A phenylalanine on a helix, with a glutamate beside it, marks the site explored here: a greasy ring next to a negative charge. The target is a DUF550 domain-containing protein from Aeromonas, and the binder is a minibinder of 84 residues.

Target sequence: MPLLTLLQEQRVFSVSAFGPAPRLHGVLEHLKKELAEAQESPGDVTEWADCFLLCVDGALRAGGDPLHIDAYMSHGIMPEESKVQDGWSFDDIHFELSALEGKIHQWRPWAVMAYRIWLAAYHHGHQKLIPAAAAKLAINKSRTWPDWRKVAIDQAIEHIKD

Starting binder sequence: MRELTEEEKERVLRYFKRHYPMQDAYIIKSVDSDEALRDDLEFVADTIAEYFSDLGLDPEAILEYLIEEYSPYVRRIIRERRRR

This is the structural model for those sequences.
Amino acid sequence: MPLLTLLQEQRVFSVSAFGPAPRLHGVLEHLKKELAEAQESPGDVTEWADCFLLCVDGALRAGGDPLHIDAYMSHGIMPEESKVQDGWSFDDIHFELSALEGKIHQWRPWAVMAYRIWLAAYHHGHQKLIPAAAAKLAINKSRTWPDWRKVAIDQAIEHIKD
Amino acid sequence: MRELTEEEKERVLRYFKRHYPMQDAYIIKSVDSDEALRDDLEFVADTIAEYFSDLGLDPEAILEYLIEEYSPYVRRIIRERRRR
Repeated sequence: MPLLTLLQEQRVFSVSAFGPAPRLHGVLEHLKKELAEAQESPGDVTEWADCFLLCVDGALRAGGDPLHIDAYMSHGIMPEESKVQDGWSFDDIHFELSALEGKIHQWRPWAVMAYRIWLAAYHHGHQKLIPAAAAKLAINKSRTWPDWRKVAIDQAIEHIKD
Repeated sequence: MRELTEEEKERVLRYFKRHYPMQDAYIIKSVDSDEALRDDLEFVADTIAEYFSDLGLDPEAILEYLIEEYSPYVRRIIRERRRR
């Protein structure tokens, strides 16, 4: 699945499951939780896929157009591996996350975070993160989610366990 | 606004190319105006200033330097001279 298609499908799913409001503090809190899980299990590609989808969702909810987000990210997504060996540690991710907290209503910082997640996953052996994110989106579409109208705007929305 | 020294400019540009390669590539391929360039670099300049907080770099000075470095007007002039 191309990145543009993933962006378009995530937007449709996210509005349906979580409502039309920006909810960016809730997205940020959810991202923090998923980053902790990826840090505990960096060999599990599904943790990185969750982080990536949350960053993409943040960019979309911050007003990013899928075409603009795709153009912004695609020009740098596949640099030569030897040219991008720095800046992708968990310390670098957490620094960028702290910077994002001051800028959550701008879509470009969310796209930068998505790119850092993609690069960090690559450095942990996950060279096909976008396909993994597409598979995770399909799983999320099949899940049961609480009524977003009943969840506080600043809280993460998590699926209902069956 | 305190202007960056030449050493500070080199550190800023090195950091930008290393940590924001996506933006570097996007700007080179897709950005044709100083206003669009400012839009793409404003948050980057703030983040770089925070990264170099011990140096006290002014984010506005970082932004103006990066705009100068990536100026589409200068790039257009260079292209025109090479065709002649």

That phenylalanine is F95 of the target, and its neighbour is E96. Around them lie other aromatic residues (Y72, Y115), a small hydrophobic patch (A99, V112) and charged residues of both signs (D86, D92, K103, R108). The starting binder met this surface with three helices and a loop between the first two.

Every structure and outcome below came from computer models, and no experiment has tested any of them. The reference was the best design so far, beginning with the starting binder. A design predicted to be better replaced it; otherwise the reference stayed.

## Design 1: H19->Q and M22->H

If H19->Q and M22->H were made together, binding of this binder to the target would probably be improved, so both were carried forward. Binder residue 19 ends helix 1. Its backbone kept a hydrogen bond to R116 of the target, and the Q19 side chain added another. At position 22, in helix 2, M22 had lain against Y72, M73, G76, V112 and Y115, while H22 kept only Y115. The extra polar contact may have outweighed the lost packing, but the two mutations were not separated.

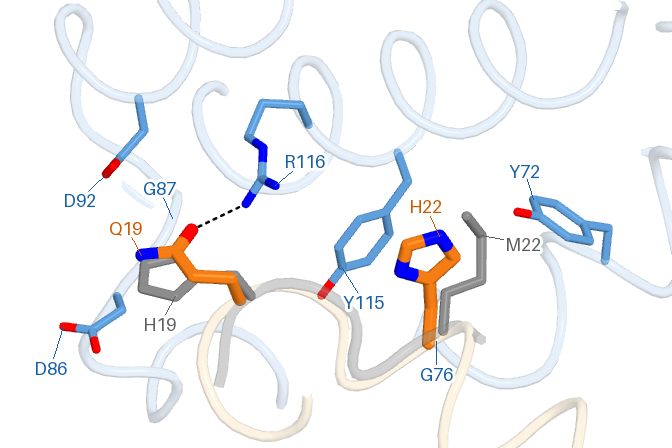
Close-up of H19->Q and M22->H, with the old side chains gray, the new ones orange and target residues, including Y72, D92, Y115 and R116, blue. In every panel, a dashed line is a polar contact in that particular model; the description keeps to bonds found in a majority of the models.

## Design 2: D39->E

The D39->E mutation was predicted to boost affinity for the target, and it joined the reference. D39, in helix 3 of the binder, had made only marginal contact with R108 of the target. E39 formed a salt bridge with it. Glutamate carries the same charge on a longer side chain, which probably helped it engage the arginine.

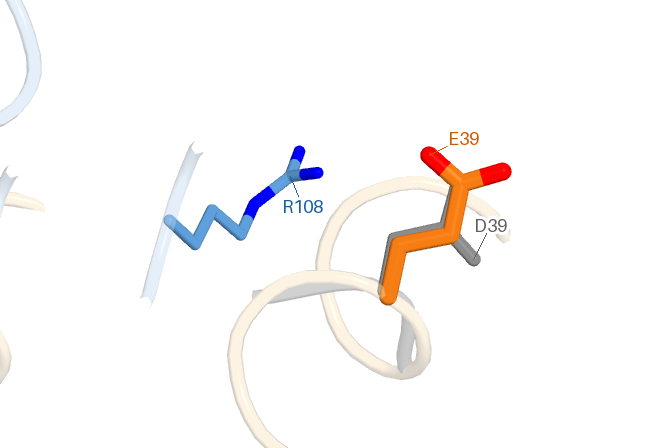
Close-up of D39->E beside target residue R108.

## Design 3: S30->D and D40->E

With S30->D and D40->E applied, binding to the target was presumably much reduced, and the reference stayed. In helix 2, D30 kept the hydrogen bond that S30 had made to H75 of the target. In helix 3, E40 kept D40's salt bridge with R108 and also leaned on Y72. These local contacts do not explain so large a predicted loss, and the pair leaves open which mutation was responsible.

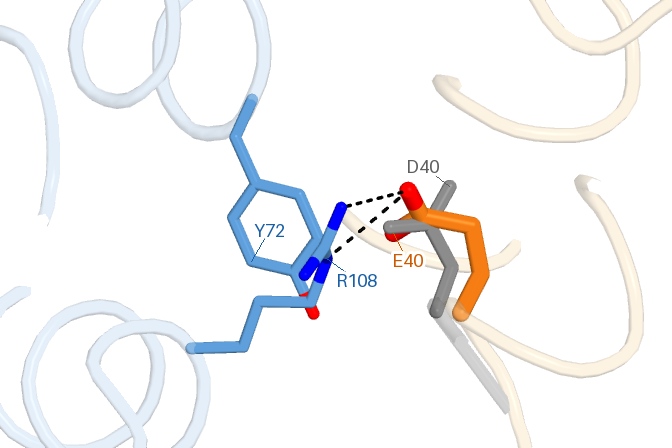
Close-up of D40->E, with target residues Y72 and R108.

## Design 4: K29->S and D40->W

Status of K29->S with D40->W: predicted affinity greatly diminished versus the reference, which was kept. K29, in helix 2 of the binder, had rested against H75 of the target, and D40 had held its salt bridge with R108. The model could not place the variant reliably, so no new contacts can be described. Tryptophan has no negative charge to offer R108, a likely part of the problem, though K29->S may also have contributed.

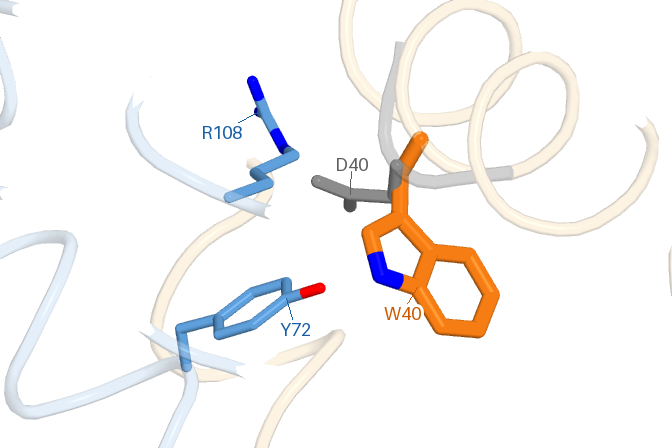
Close-up of D40->W laid onto the earlier design's pose, with target residues Y72 and R108.

## Design 5: Q23->W

Swapped into the reference, the Q23->W change was predicted to impair binding strongly, so it was dropped. Q23, in helix 2 of the binder, had both hydrogen-bonded to Y72 of the target and packed against it. With W23 the model gave no dependable placement. Tryptophan is much larger than glutamine, and the site may have had no room for it.

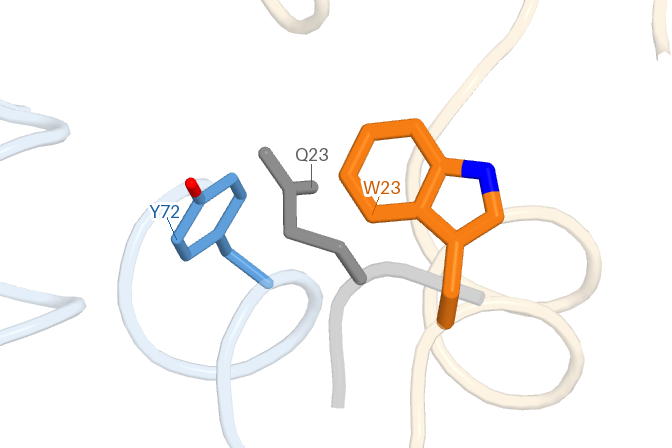
Close-up of Q23->W laid onto the earlier design's pose, with target residue Y72.

## Design 6: F43->Y

F43->Y was a predicted gain for binding and entered the reference. F43, in helix 3 of the binder, had sat against A99, K103, P109 and V112 of the target. Y43 kept all four contacts and added packing and a hydrogen bond to E96, while Y20 of the binder lost its own packing against E96. Tyrosine preserves the aromatic ring and adds a hydroxyl, which probably suits a greasy patch bordered by a glutamate.

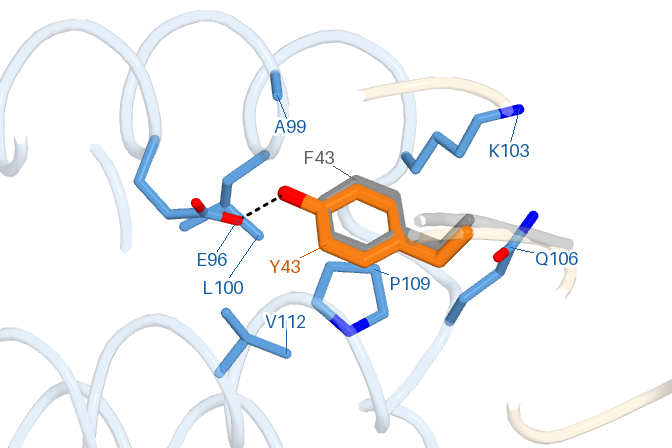
Close-up of F43->Y, with target residues including E96, A99, K103, P109 and V112.

## Design 7: Q23->V

If Q23->V were made, binding of this binder to the target would probably be improved, and the mutation was carried forward. V23 gave up Q23's hydrogen bond to Y72 of the target but still packed against that residue. Elsewhere, Q19 gained a hydrogen bond to D92 and D40 came against Y72, while A25 lost its contact with H75. A compact, nonpolar side chain may simply suit the face of Y72 better than a polar one.

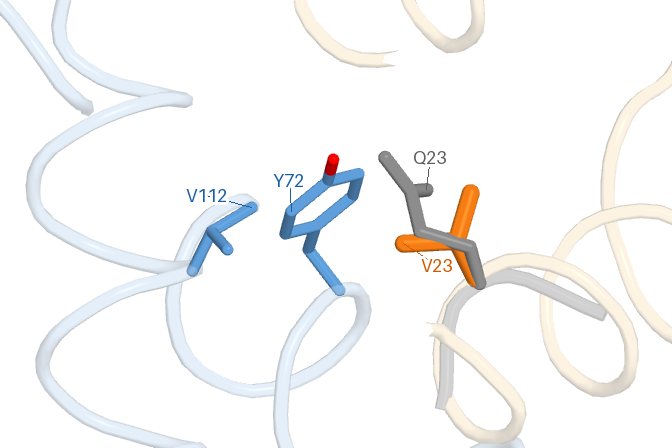
Close-up of Q23->V, with target residues Y72 and V112.

## Design 8: P21->R

The P21->R mutation was predicted to spare affinity for the target, with no clear change, so the reference stayed. P21, at the start of helix 2 in the binder, had only grazed I77 of the target. R21 reached a salt bridge with E81 and packed against Q85. The new contacts brought no predicted benefit, perhaps because a charge pair exposed to water often adds little.

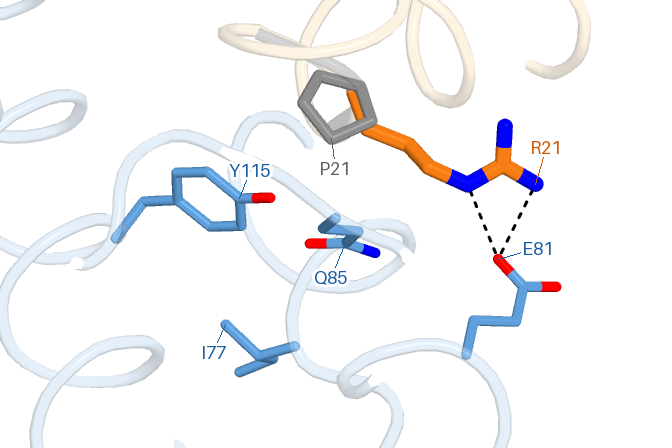
Close-up of P21->R, with target residues I77, E81, Q85 and Y115.

## Design 9: H22->Y and K29->L

With H22->Y and K29->L applied, binding to the target was presumably much reduced, and neither was kept. Y22 touched more of the target than H22 had, adding Y72 and V112 to Y115. K29 had packed against G76 and hydrogen-bonded to its backbone; L29 lay against H75 instead. Q19 also lost its hydrogen bond to D92, and T47 its contact with A99. Leucine cannot replace lysine's hydrogen bond, which may have contributed, but the two mutations were not tested apart.

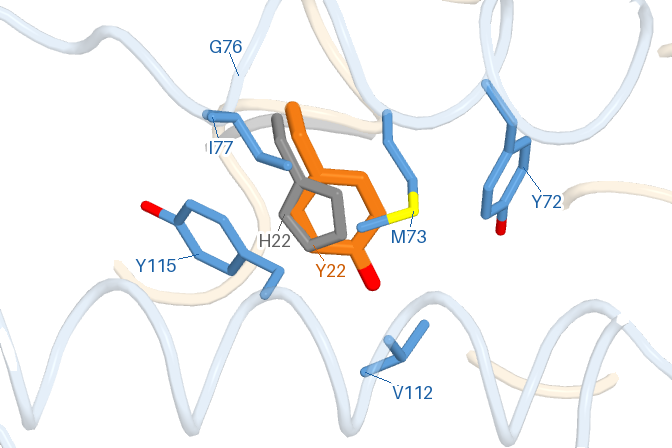
Close-up of H22->Y, with target residues including Y72, G76, V112 and Y115.

## Design 10: H22->V

Status of H22->V: predicted affinity about the same as the reference, which was left unchanged. H22 had rested on Y115 of the target, and V22 kept that contact while adding M73. Valine's nonpolar side chain apparently served as well as histidine's ring here.

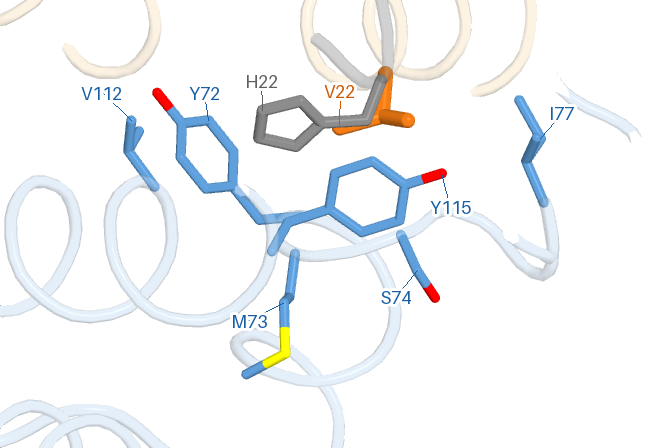
Close-up of H22->V, with target residues including Y72, M73, V112 and Y115.

## Design 11: Y20->W

Swapped into the reference, the Y20->W change was predicted to impair binding strongly, and Y20 was retained. This binder residue lies in the loop between helices 1 and 2. Y20 had hydrogen-bonded to E96 of the target and packed against E96 and V112; W20 kept only V112. Losing tyrosine's hydroxyl, and with it the polar link to E96, is a plausible cause.

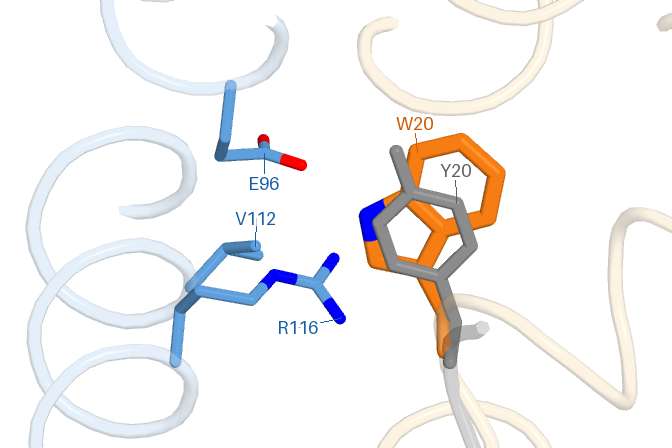
Close-up of Y20->W, with target residues E96, V112 and R116.

## Design 12: Y43->W

Y43->W was a large predicted loss for binding, so Y43 stayed. Y43 had made hydrogen bonds to E96 and to the backbone of L100 in the target, with packing on E96, A99, K103, P109 and V112. W43 bonded to Y72 instead and lay against R108, P109 and V112. The binder's D46 also lost its salt bridge with K103. Tryptophan is aromatic but bulkier and lacks the hydroxyl, which probably cost it the original contacts.

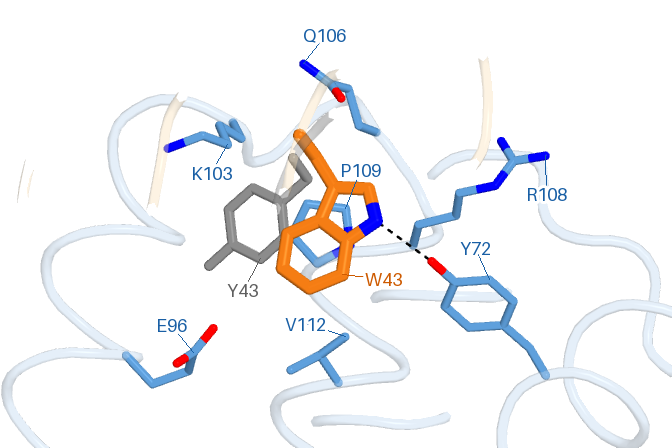
Close-up of Y43->W, with target residues including Y72, E96, K103, R108 and V112.

## Design 13: Y43->A

If Y43->A were made, binding of this binder to the target would probably be badly compromised; the reference was unchanged. A43 only brushed K103 and P109 of the target. The whole binder moved in the model, and R18 lost its salt bridge with D86 while Q19 lost its hydrogen bond to D92. Alanine is too small to replace the ring, so an important anchor was probably missing.

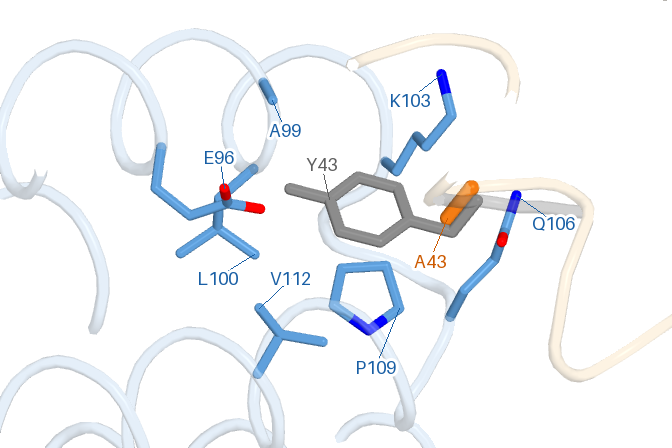
Close-up of Y43->A, with target residues including E96, A99, L100, K103 and V112.

## Design 14: Y43->Q

The Y43->Q mutation was predicted to compromise affinity for the target severely, and it was not adopted. The model found no trustworthy placement for this variant, so its contacts are unknown. Glutamine is polar but has no aromatic ring, and it probably could not replace Y43's packing.

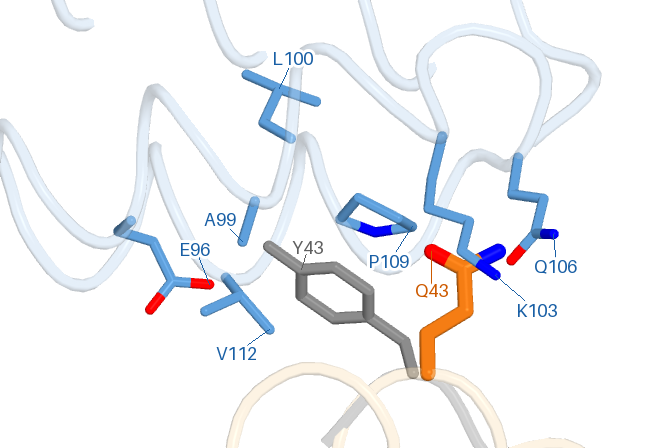
Close-up of Y43->Q laid onto the earlier design's pose, with target residues including E96, A99, L100 and V112.

## Design 15: T47->E

With T47->E applied, binding to the target was presumably much reduced, so T47 remained. T47, in helix 3 of the binder, had packed against F95 and A99 of the target. E47 kept A99 but lost F95 and came near E96. Y51 also lost F95, and Q19 its hydrogen bond to D92. Repulsion between two negative charges is a likely reason.

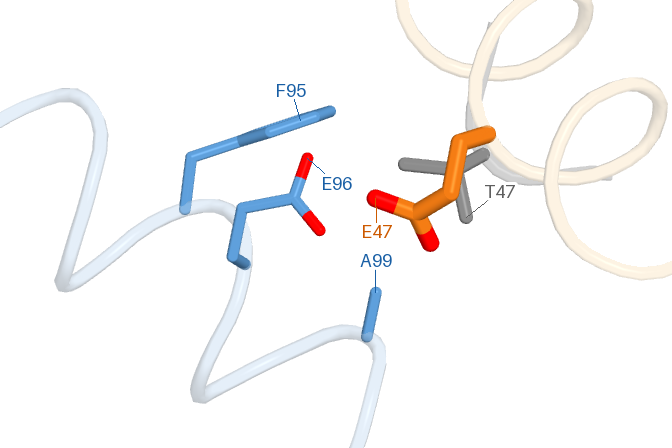
Close-up of T47->E, with target residues F95, E96 and A99.

## Design 16: E50->S

Status of E50->S: predicted affinity retained, roughly level with the reference, which stayed as it was. E50, in helix 3 of the binder, had packed against F95 of the target, and the smaller S50 hardly reached it. That contact probably contributed little.

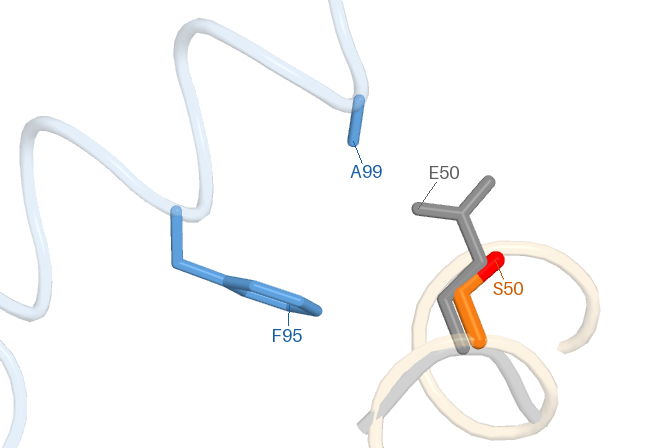
Close-up of E50->S, with target residues F95 and A99.

## Design 17: Y15->D

Swapped into the reference, the Y15->D change was predicted to impair binding strongly, and it was rejected. Y15, in helix 1 of the binder, had made only slight contact with F95 of the target, and D15 made no lasting contact. The binder settled differently, and Q19 lost its hydrogen bond to D92 and its backbone bond to R116. So small a direct contact does not explain the size of the effect.

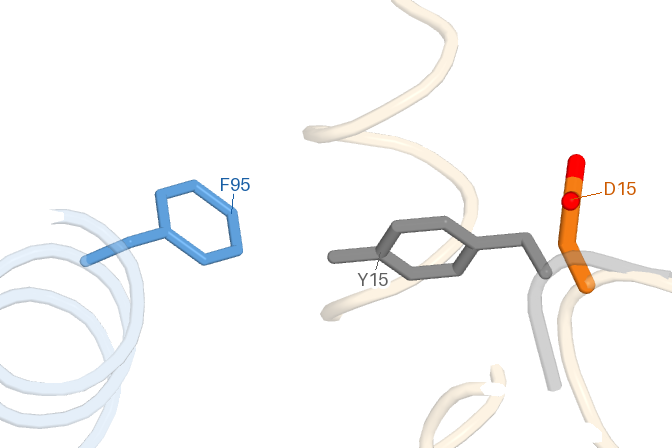
Close-up of Y15->D, with target residue F95.

## The final design

The best design overall was the reference set by design 7, carrying H19->Q, M22->H, Q23->V, D39->E and F43->Y. It was predicted to bind far better than the starting binder.

Final binder sequence: MRELTEEEKERVLRYFKRQYPHVDAYIIKSVDSDEALREDLEYVADTIAEYFSDLGLDPEAILEYLIEEYSPYVRRIIRERRRR

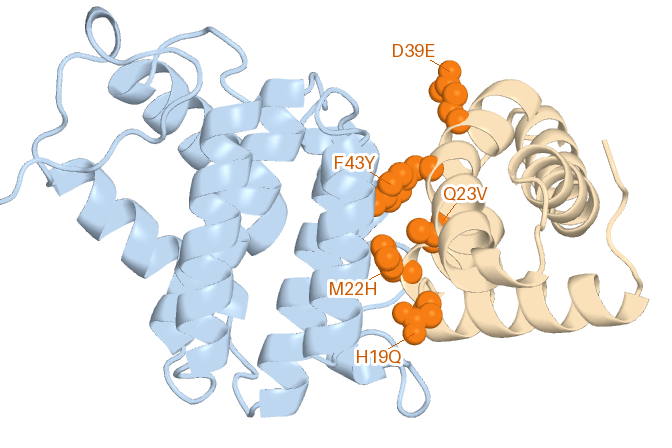
The whole final complex, with the target pale blue, the binder pale orange and the side chains that differ from the start shown as orange spheres.

## What this target wants from a binder

The predictions favor tyrosine at position 43, where an aromatic ring covers A99, P109 and V112 while polar contacts reach E96 and L100. Phenylalanine was workable but weaker; tryptophan, alanine and glutamine were much worse. Y20 also favors tyrosine over tryptophan, again beside E96.

Facing R108, position 39 favors glutamate over aspartate. D40 is best left alone, although both mutations tried there came with a partner. Position 23 wants a compact, nonpolar side chain against Y72, not a bulky tryptophan. At position 47, a small, uncharged threonine suits F95 and A99; a negative charge near E96 is best avoided.

Positions 21, 22 and 50 look more forgiving: P21->R, H22->V and E50->S changed little. Q19 and K29 make useful-looking polar contacts, but their mutations were tested only in pairs, so their own value remains uncertain. Y15 deserves caution too, since its replacement by aspartate was predicted to be costly for reasons the contacts do not show.